# Antibody Fv variants against a muconolactone isomerase domain-containing protein

Target, muconolactone isomerase domain-containing protein: MQFLFAMRVKHDATPVTNEQRAMEVAYVKGKYAADTIRQVWTRADLPGACLLIEAADESAARATVEALPLMQAGKLEIQMFVPLLPYRGFGVAGQ

Starting Fv, with heavy (HC) and light (LC) chains each numbered sequentially: VH: QVQLQESGPGLVKPSQTLSLTCSFSGFSLAVEAIIPGWIRQPSGKGLEWLAYIFAADLKPYNPSLKSRLTISKDTSKNQVSLKITSVTAADTAVYFCARVRRLIMDYWGQGTLVTVSS VL: DIQMTQSTSSLSASVGDRVTITCRASQRISNNLAWYQQKPGKAVKLLIYYASKLQSGVPSRFSGSGSGTDYTLTISSLQQEDFATYFCQQTVDFHTTFGQGTKLEIK

Co-folded model of the target and the binder:
Amino acid sequence: MQFLFAMRVKHDATPVTNEQRAMEVAYVKGKYAADTIRQVWTRADLPGACLLIEAADESAARATVEALPLMQAGKLEIQMFVPLLPYRGFGVAGQ
Amino acid sequence: QVQLQESGPGLVKPSQTLSLTCSFSGFSLAVEAIIPGWIRQPSGKGLEWLAYIFAADLKPYNPSLKSRLTISKDTSKNQVSLKITSVTAADTAVYFCARVRRLIMDYWGQGTLVTVSS
Amino acid sequence: DIQMTQSTSSLSASVGDRVTITCRASQRISNNLAWYQQKPGKAVKLLIYYASKLQSGVPSRFSGSGSGTDYTLTISSLQQEDFATYFCQQTVDFHTTFGQGTKLEIK
Repeated sequence: MQFLFAMRVKHDATPVTNEQRAMEVAYVKGKYAADTIRQVWTRADLPGACLLIEAADESAARATVEALPLMQAGKLEIQMFVPLLPYRGFGVAGQ
Repeated sequence: QVQLQESGPGLVKPSQTLSLTCSFSGFSLAVEAIIPGWIRQPSGKGLEWLAYIFAADLKPYNPSLKSRLTISKDTSKNQVSLKITSVTAADTAVYFCARVRRLIMDYWGQGTLVTVSS
Repeated sequence: DIQMTQSTSSLSASVGDRVTITCRASQRISNNLAWYQQKPGKAVKLLIYYASKLQSGVPSRFSGSGSGTDYTLTISSLQQEDFATYFCQQTVDFHTTFGQGTKLEIK
């Protein structure tokens, strides 16, 4: 099941350190290689990111986002969370 | 109930390796947003952070001790371990494990005293 | 590293008193501050996080305030069970640091 997150940088966030950035990159690369993070985008409307998460349920999806090093460092917050279903209009279900 | 329980050797001789284990119950260390950590407190002194295990096996260590520390996690046993090599009397302390979320330690163990003495 | 200073190492008060404990950071920490209670022989207990948010199960006589570099923990009406040492913690940096503690003694 897929989940869309819109994240934003907290307006009072302290600067990201080199260690925090390196850990964020390593985490995201690992989750991308494992197909848990299917896509990441930089937001164009404000400082932040969007993530497409593959998870069994909402709890697992939220845990993936909460484990982000920048979430743990208090730099990001979840602005929006949307569970997704496949668009039925593109396909005809077999059997 | 969330519970954390430290286990340690009590007494360790100088120059040896101190090994500690923390057993967690009431939640699973397989949940990557759950960050285990170790803190110590020498007698009559303040708290000193030692190490975390973040998701993806990312392990920040206290820089003053970094060369002597090893933290590890066994999710099948729901346990976290800490090793400190080459111990001296300065490593005598009460050692705590904690559950860490956004660097806040919301649950602590009761602590285990380790004395380094010949 | 960010240094956390608790200028008072010990303080005495009576049951019913209003007590304040202060903590100063060496740089601005944007309310990334937690307060802990330690009693002899017991696990450390989280009281306050994000400078002012009360942890679940903590009595409402505890409160936190402050901003920038200067933060306070307040006990509005001291109880017998509040004899303890209190620590602040900055939660900005992965290399987290604690104040040296303030021991509260009940007369």

Every structure and effect reported here rests on computational prediction, not measurement.

## CDR-L3 and the target loop around T14

In round 1, the LC V92L form was predicted to perform on a par with the starting design. Valine at this CDR-L3 position rested against target T14, and the longer leucine reached no further partner. Nearby, LC S30 lost its hydrogen bond to the target D12 backbone. The starting design remained the parent, the best design so far.

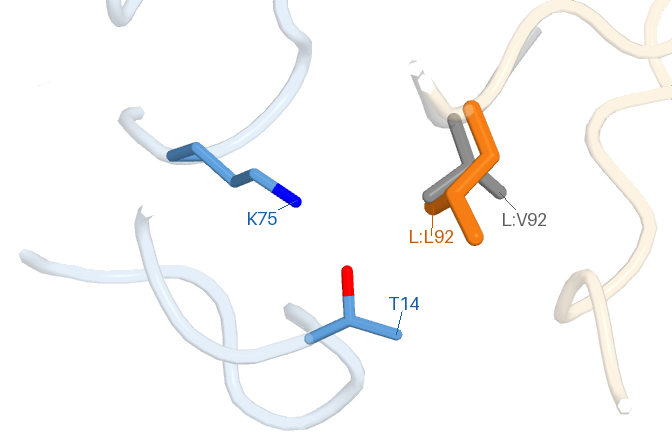
LC V92L beside target T14 and K75, with the old side chain gray, the new one orange and target residues blue. The close-ups each come from a single predicted structure, whose polar contacts are dashed; the discussion ignores those that don't recur across predictions.

## CDR-H1, CDR-H2 and the target helices

Round 2 tested HC F54D, which was expected to weaken binding severely. In the parent, this CDR-H2 phenylalanine lay against target M23 and Q72. The variant could not be placed reliably on the target, so its contacts were unknown. Replacing an aromatic ring with a short, charged group probably removed nonpolar packing and made the site costly to bury. Phenylalanine stayed.

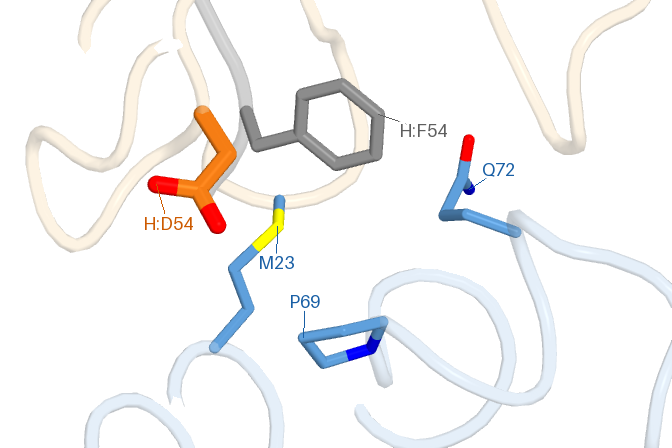
HC F54D with target M23, P69 and Q72.

In round 3, the effect of HC V31N was predicted to be stronger binding. The CDR-H1 valine had no consistent target contact, and asparagine only grazed target A63, while HC A33 lost its packing against target A67. A polar residue may suit this edge of the interface, but the contacts did not explain the gain. The variant became the parent.

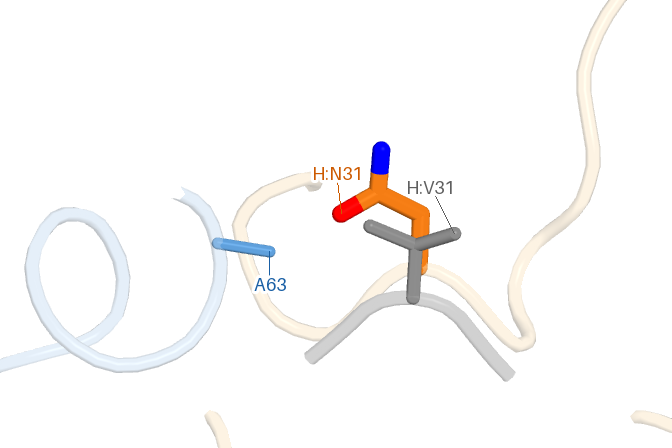
HC V31N near target A63.

In round 4, variant HC P60V was modelled as an improved binder and was carried forward. Both residues at this CDR-H2 position sat against target M23. With the partner unchanged, the cause was uncertain: branched valine may have fitted the methionine better, or removing proline may have relaxed the backbone.

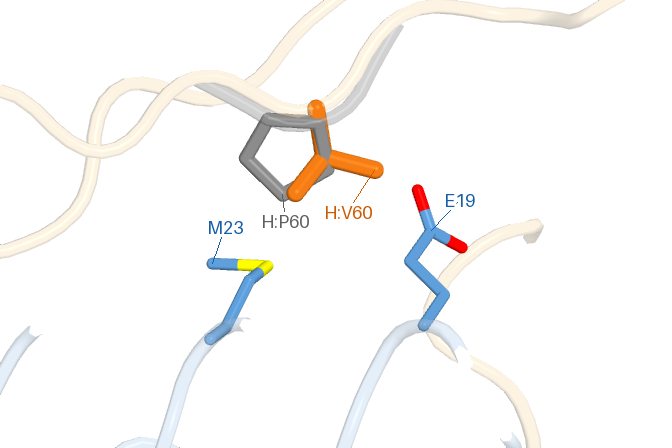
HC P60V with target E19 and M23.

The HC E32D variant of round 5 was predicted to bind about as strongly as the parent. Glutamate and aspartate each formed a salt bridge from CDR-H1 to target K31, suggesting that the flexible lysine could accommodate a shorter acid. The parent was kept.

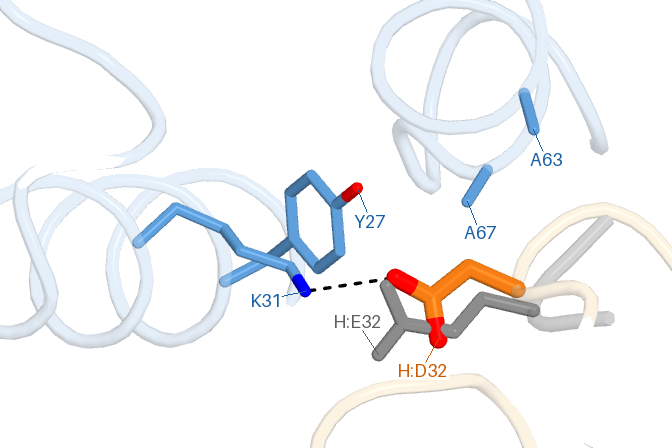
HC E32D among target Y27, K31, A63 and A67.

## The heavy-chain loops around target E66 and Q72

In round 6, the HC R101K form performed about as well as the parent in the predictions and was not adopted. The CDR-H3 arginine had both packed against target E66 and formed a salt bridge with it. Lysine kept only the packing, so this particular bridge appeared to contribute little.

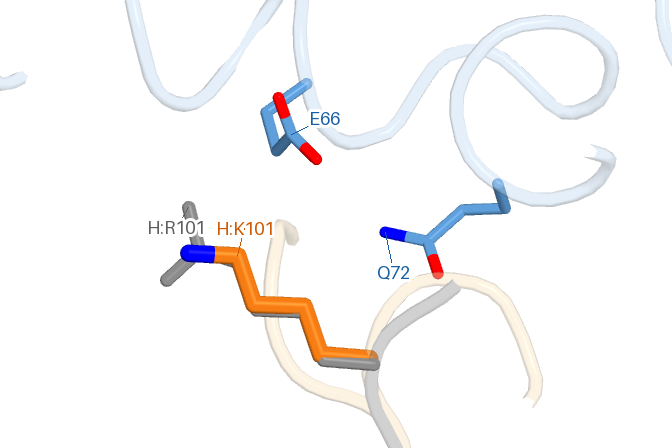
HC R101K beside target E66 and Q72.

Round 7 examined HC R102Y, which tended to leave predicted binding alone. This CDR-H3 arginine formed a salt bridge with target E66 but also sat close to the positive charge of target K10. Tyrosine hydrogen-bonded to target E66 and lay against both E66 and M71, preserving the packing and backbone hydrogen bond with target Q72. Added packing and reduced repulsion may have offset the lost bridge. The parent was unchanged.

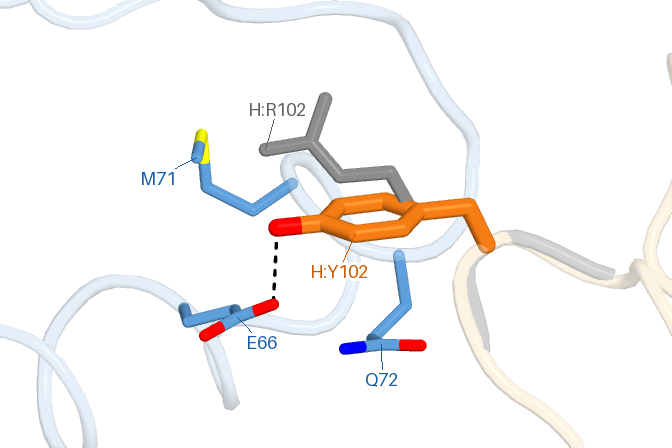
HC R102Y with target E66, M71 and Q72.

In round 8, the expected effect of HC A33I+A55W was much weaker binding, and the pair was dropped. HC A33 in CDR-H1 had touched target E66 and made a backbone hydrogen bond to target Q72, while HC A55 in CDR-H2 rested on target Y27. No dependable arrangement of the complex emerged for the variant. Crowding at one or both alanine sites was plausible, but neither mutation was tested alone.

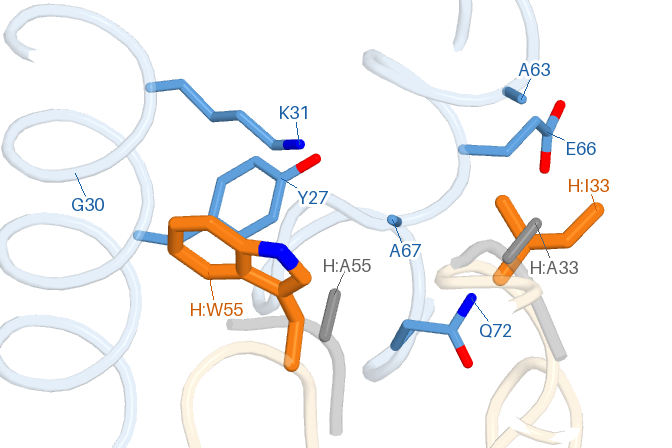
HC A33I+A55W with surrounding target residues, including Y27, K31, E66 and Q72.

Variant HC R101I, in round 9, was modelled as a binder equivalent to the parent. Isoleucine gave up arginine's packing and salt bridge with target E66 and only brushed target Q72. Together with the lysine result, this suggested that the position needed neither the bridge nor a positive charge. Arginine was retained.

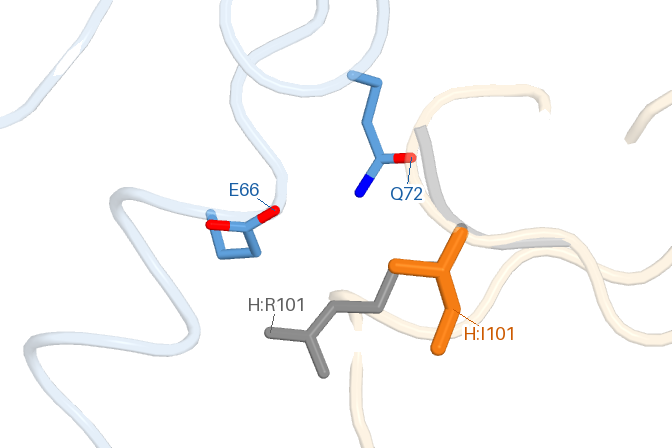
HC R101I near target E66 and Q72.

## CDR-H2 and the target helix around Y27

The HC D57N variant in round 10 was expected to bind about as strongly as the parent. Neither the acid nor its neutral amide made a lasting target contact, which probably explained the indifference to charge at this CDR-H2 position. The mutation was set aside.

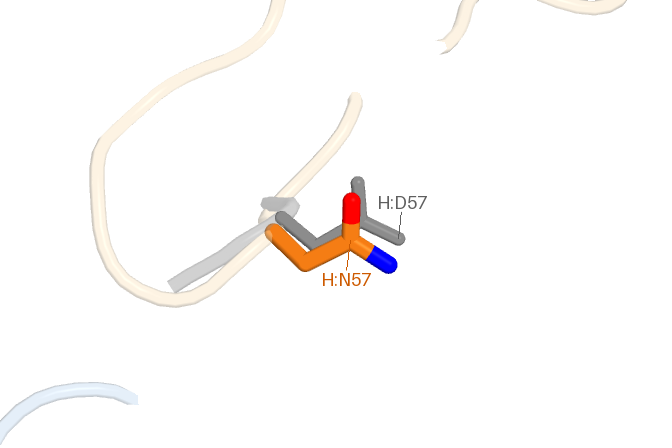
HC D57N, with no target residue close enough to be drawn.

In round 11, the HC A56L form was predicted to outperform the parent, and replaced it. Alanine at this CDR-H2 position had reached only target Y27, whereas leucine extended to G30 and K31, about one turn along the same helix. HC L58 also gained contact with target A26. The larger nonpolar side chain probably helped by covering more of the helix face.

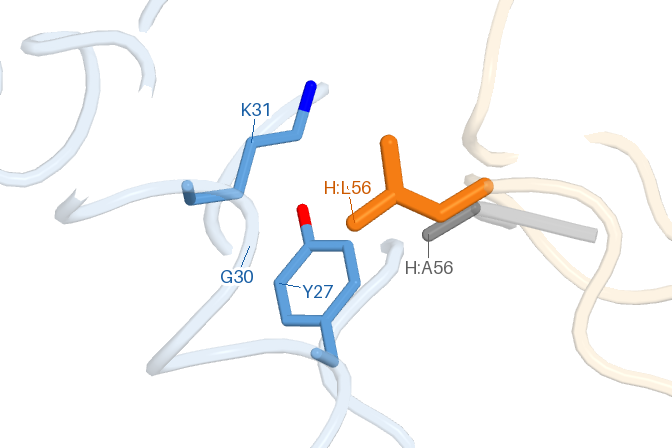
HC A56L against target Y27, G30 and K31.

## The light-chain loops, CDR-H1 and CDR-H3

Round 12 tested HC V100A + LC N32Q, which improved predicted binding. In CDR-H3, valine had only skimmed target Q72, and alanine made no consistent contact. In CDR-L1, asparagine's marginal contact with target T14 gave way to a hydrogen bond from glutamine to the target A73 backbone. LC R28 also gained a hydrogen bond to the target D12 backbone. Glutamine's extra reach may have helped, but the two contributions could not be separated. Both mutations passed into the new parent.

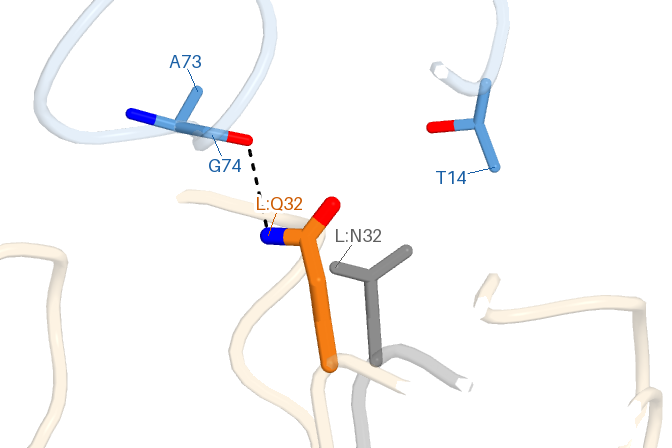
LC N32Q with target T14, A73 and G74.

Round 13 applied HC E32D to this parent, and the computed effect was binding neither stronger nor weaker. As in round 5, either acid paired with target K31, so the tolerance for length survived the intervening mutations. Glutamate stayed.

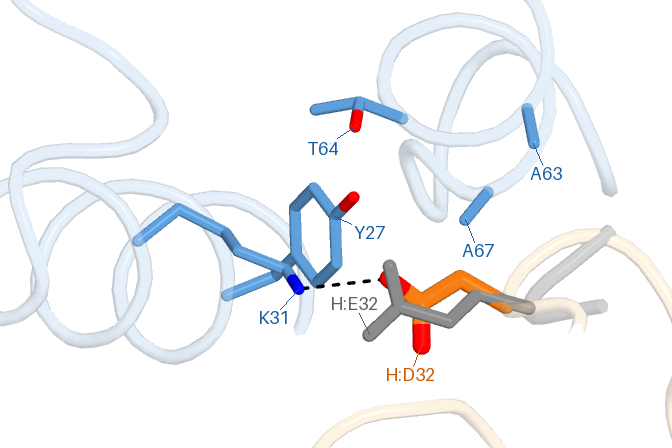
HC E32D among target Y27, K31, A63, T64 and A67.

In round 14, variant LC V92D behaved in the predictions as a binder equivalent to the parent. Aspartate kept valine's packing against target T14 and its backbone hydrogen bond to target Q20. It added a hydrogen bond to target T14 and a salt bridge to target K75, while LC S30 gained a hydrogen bond to target D12. The cost of stripping water from these polar groups may have cancelled the benefit of pairing them. The mutation was not kept.

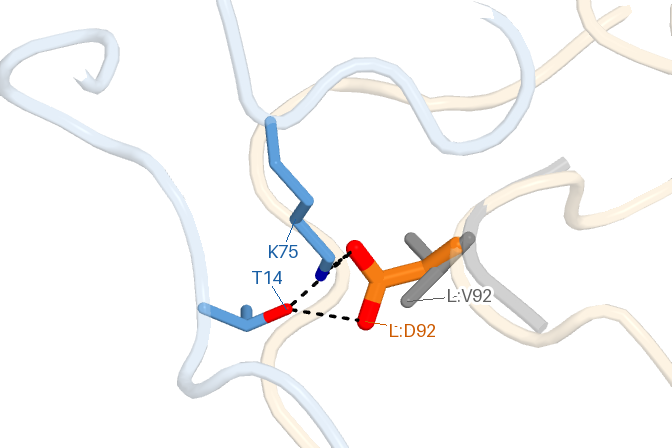
LC V92D beside target T14 and K75.

The LC I29L variant of round 15 was predicted to bind about as well as the parent, which was retained. Both isomers made only glancing contact from CDR-L1 to target T14, so moving the side-chain branch apparently changed little at the interface.

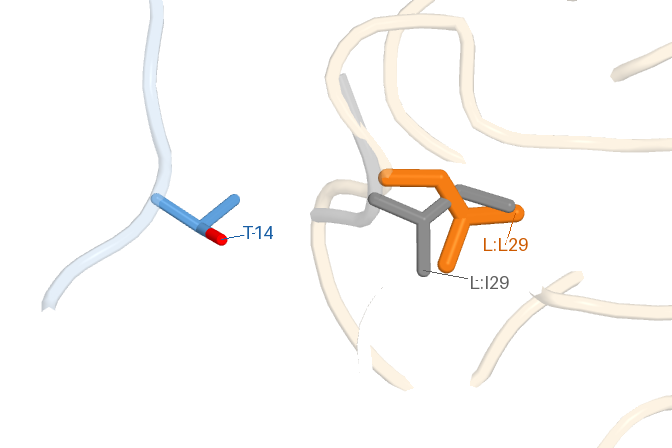
LC I29L near target T14.

In round 16, the HC R102F form was computed to perform on a par with the parent and was not adopted. Phenylalanine lost the salt bridge to target E66 but lay against target E66, M71 and Q72, keeping the backbone hydrogen bond to Q72. HC R101 picked up a bridge to target E66, and HC L58 lost contact with target M23. As with tyrosine, aromatic packing seemed a roughly even trade for arginine's charge.

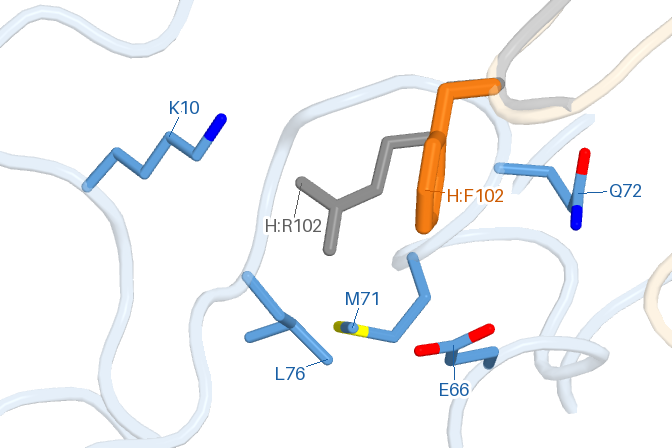
HC R102F with target K10, E66, M71, Q72 and L76.

## The whole interface

The best design was the round 12 variant, carrying HC V31N+A56L+P60V+V100A and LC N32Q. It was predicted to bind far better than the starting Fv, and its interface was modelled with confidence.

Its sequence: VH: QVQLQESGPGLVKPSQTLSLTCSFSGFSLANEAIIPGWIRQPSGKGLEWLAYIFALDLKVYNPSLKSRLTISKDTSKNQVSLKITSVTAADTAVYFCARARRLIMDYWGQGTLVTVSS VL: DIQMTQSTSSLSASVGDRVTITCRASQRISNQLAWYQQKPGKAVKLLIYYASKLQSGVPSRFSGSGSGTDYTLTISSLQQEDFATYFCQQTVDFHTTFGQGTKLEIK

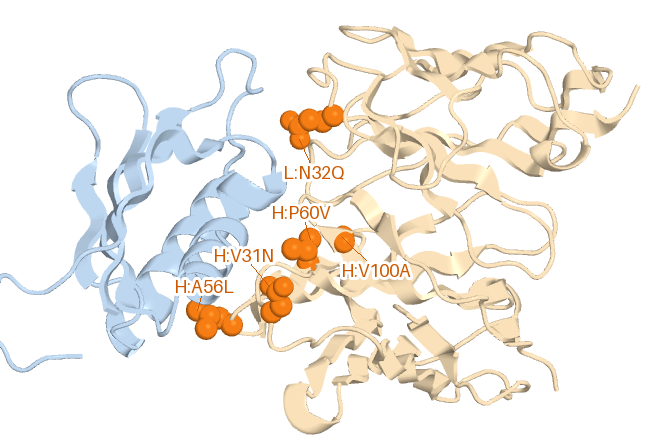
The whole final complex, with the target pale blue, the binder pale orange and side chains that differ from the start as orange spheres.

The predictions favored a nonpolar CDR-H2 face along the target helix from M23 to K31: an aromatic ring at HC 54, leucine at HC 56 and valine at HC 60, alongside HC A55 and L58. Target Q72 formed a second hub, contacted by HC I35 and F54 and held by backbone hydrogen bonds from HC 33 and 102. HC 102 accepted arginine, tyrosine or phenylalanine, either acid at HC 32 paired with target K31, and asparagine was preferred to valine at HC 31.

On the light chain, glutamine at LC 32 was favored in combination with alanine at HC 100. LC F94 covered target E19, Q20, M23, P69 and A73, and LC H95 hydrogen-bonded to target E19, though neither was varied. The substitutions tried at HC 57, HC 101, LC 29 and LC 92 offered no predicted advantage, even when they added polar contacts. The changes to avoid, according to the predictions, were aspartate in place of the HC F54 ring and bulky residues at HC A33 and A55 together.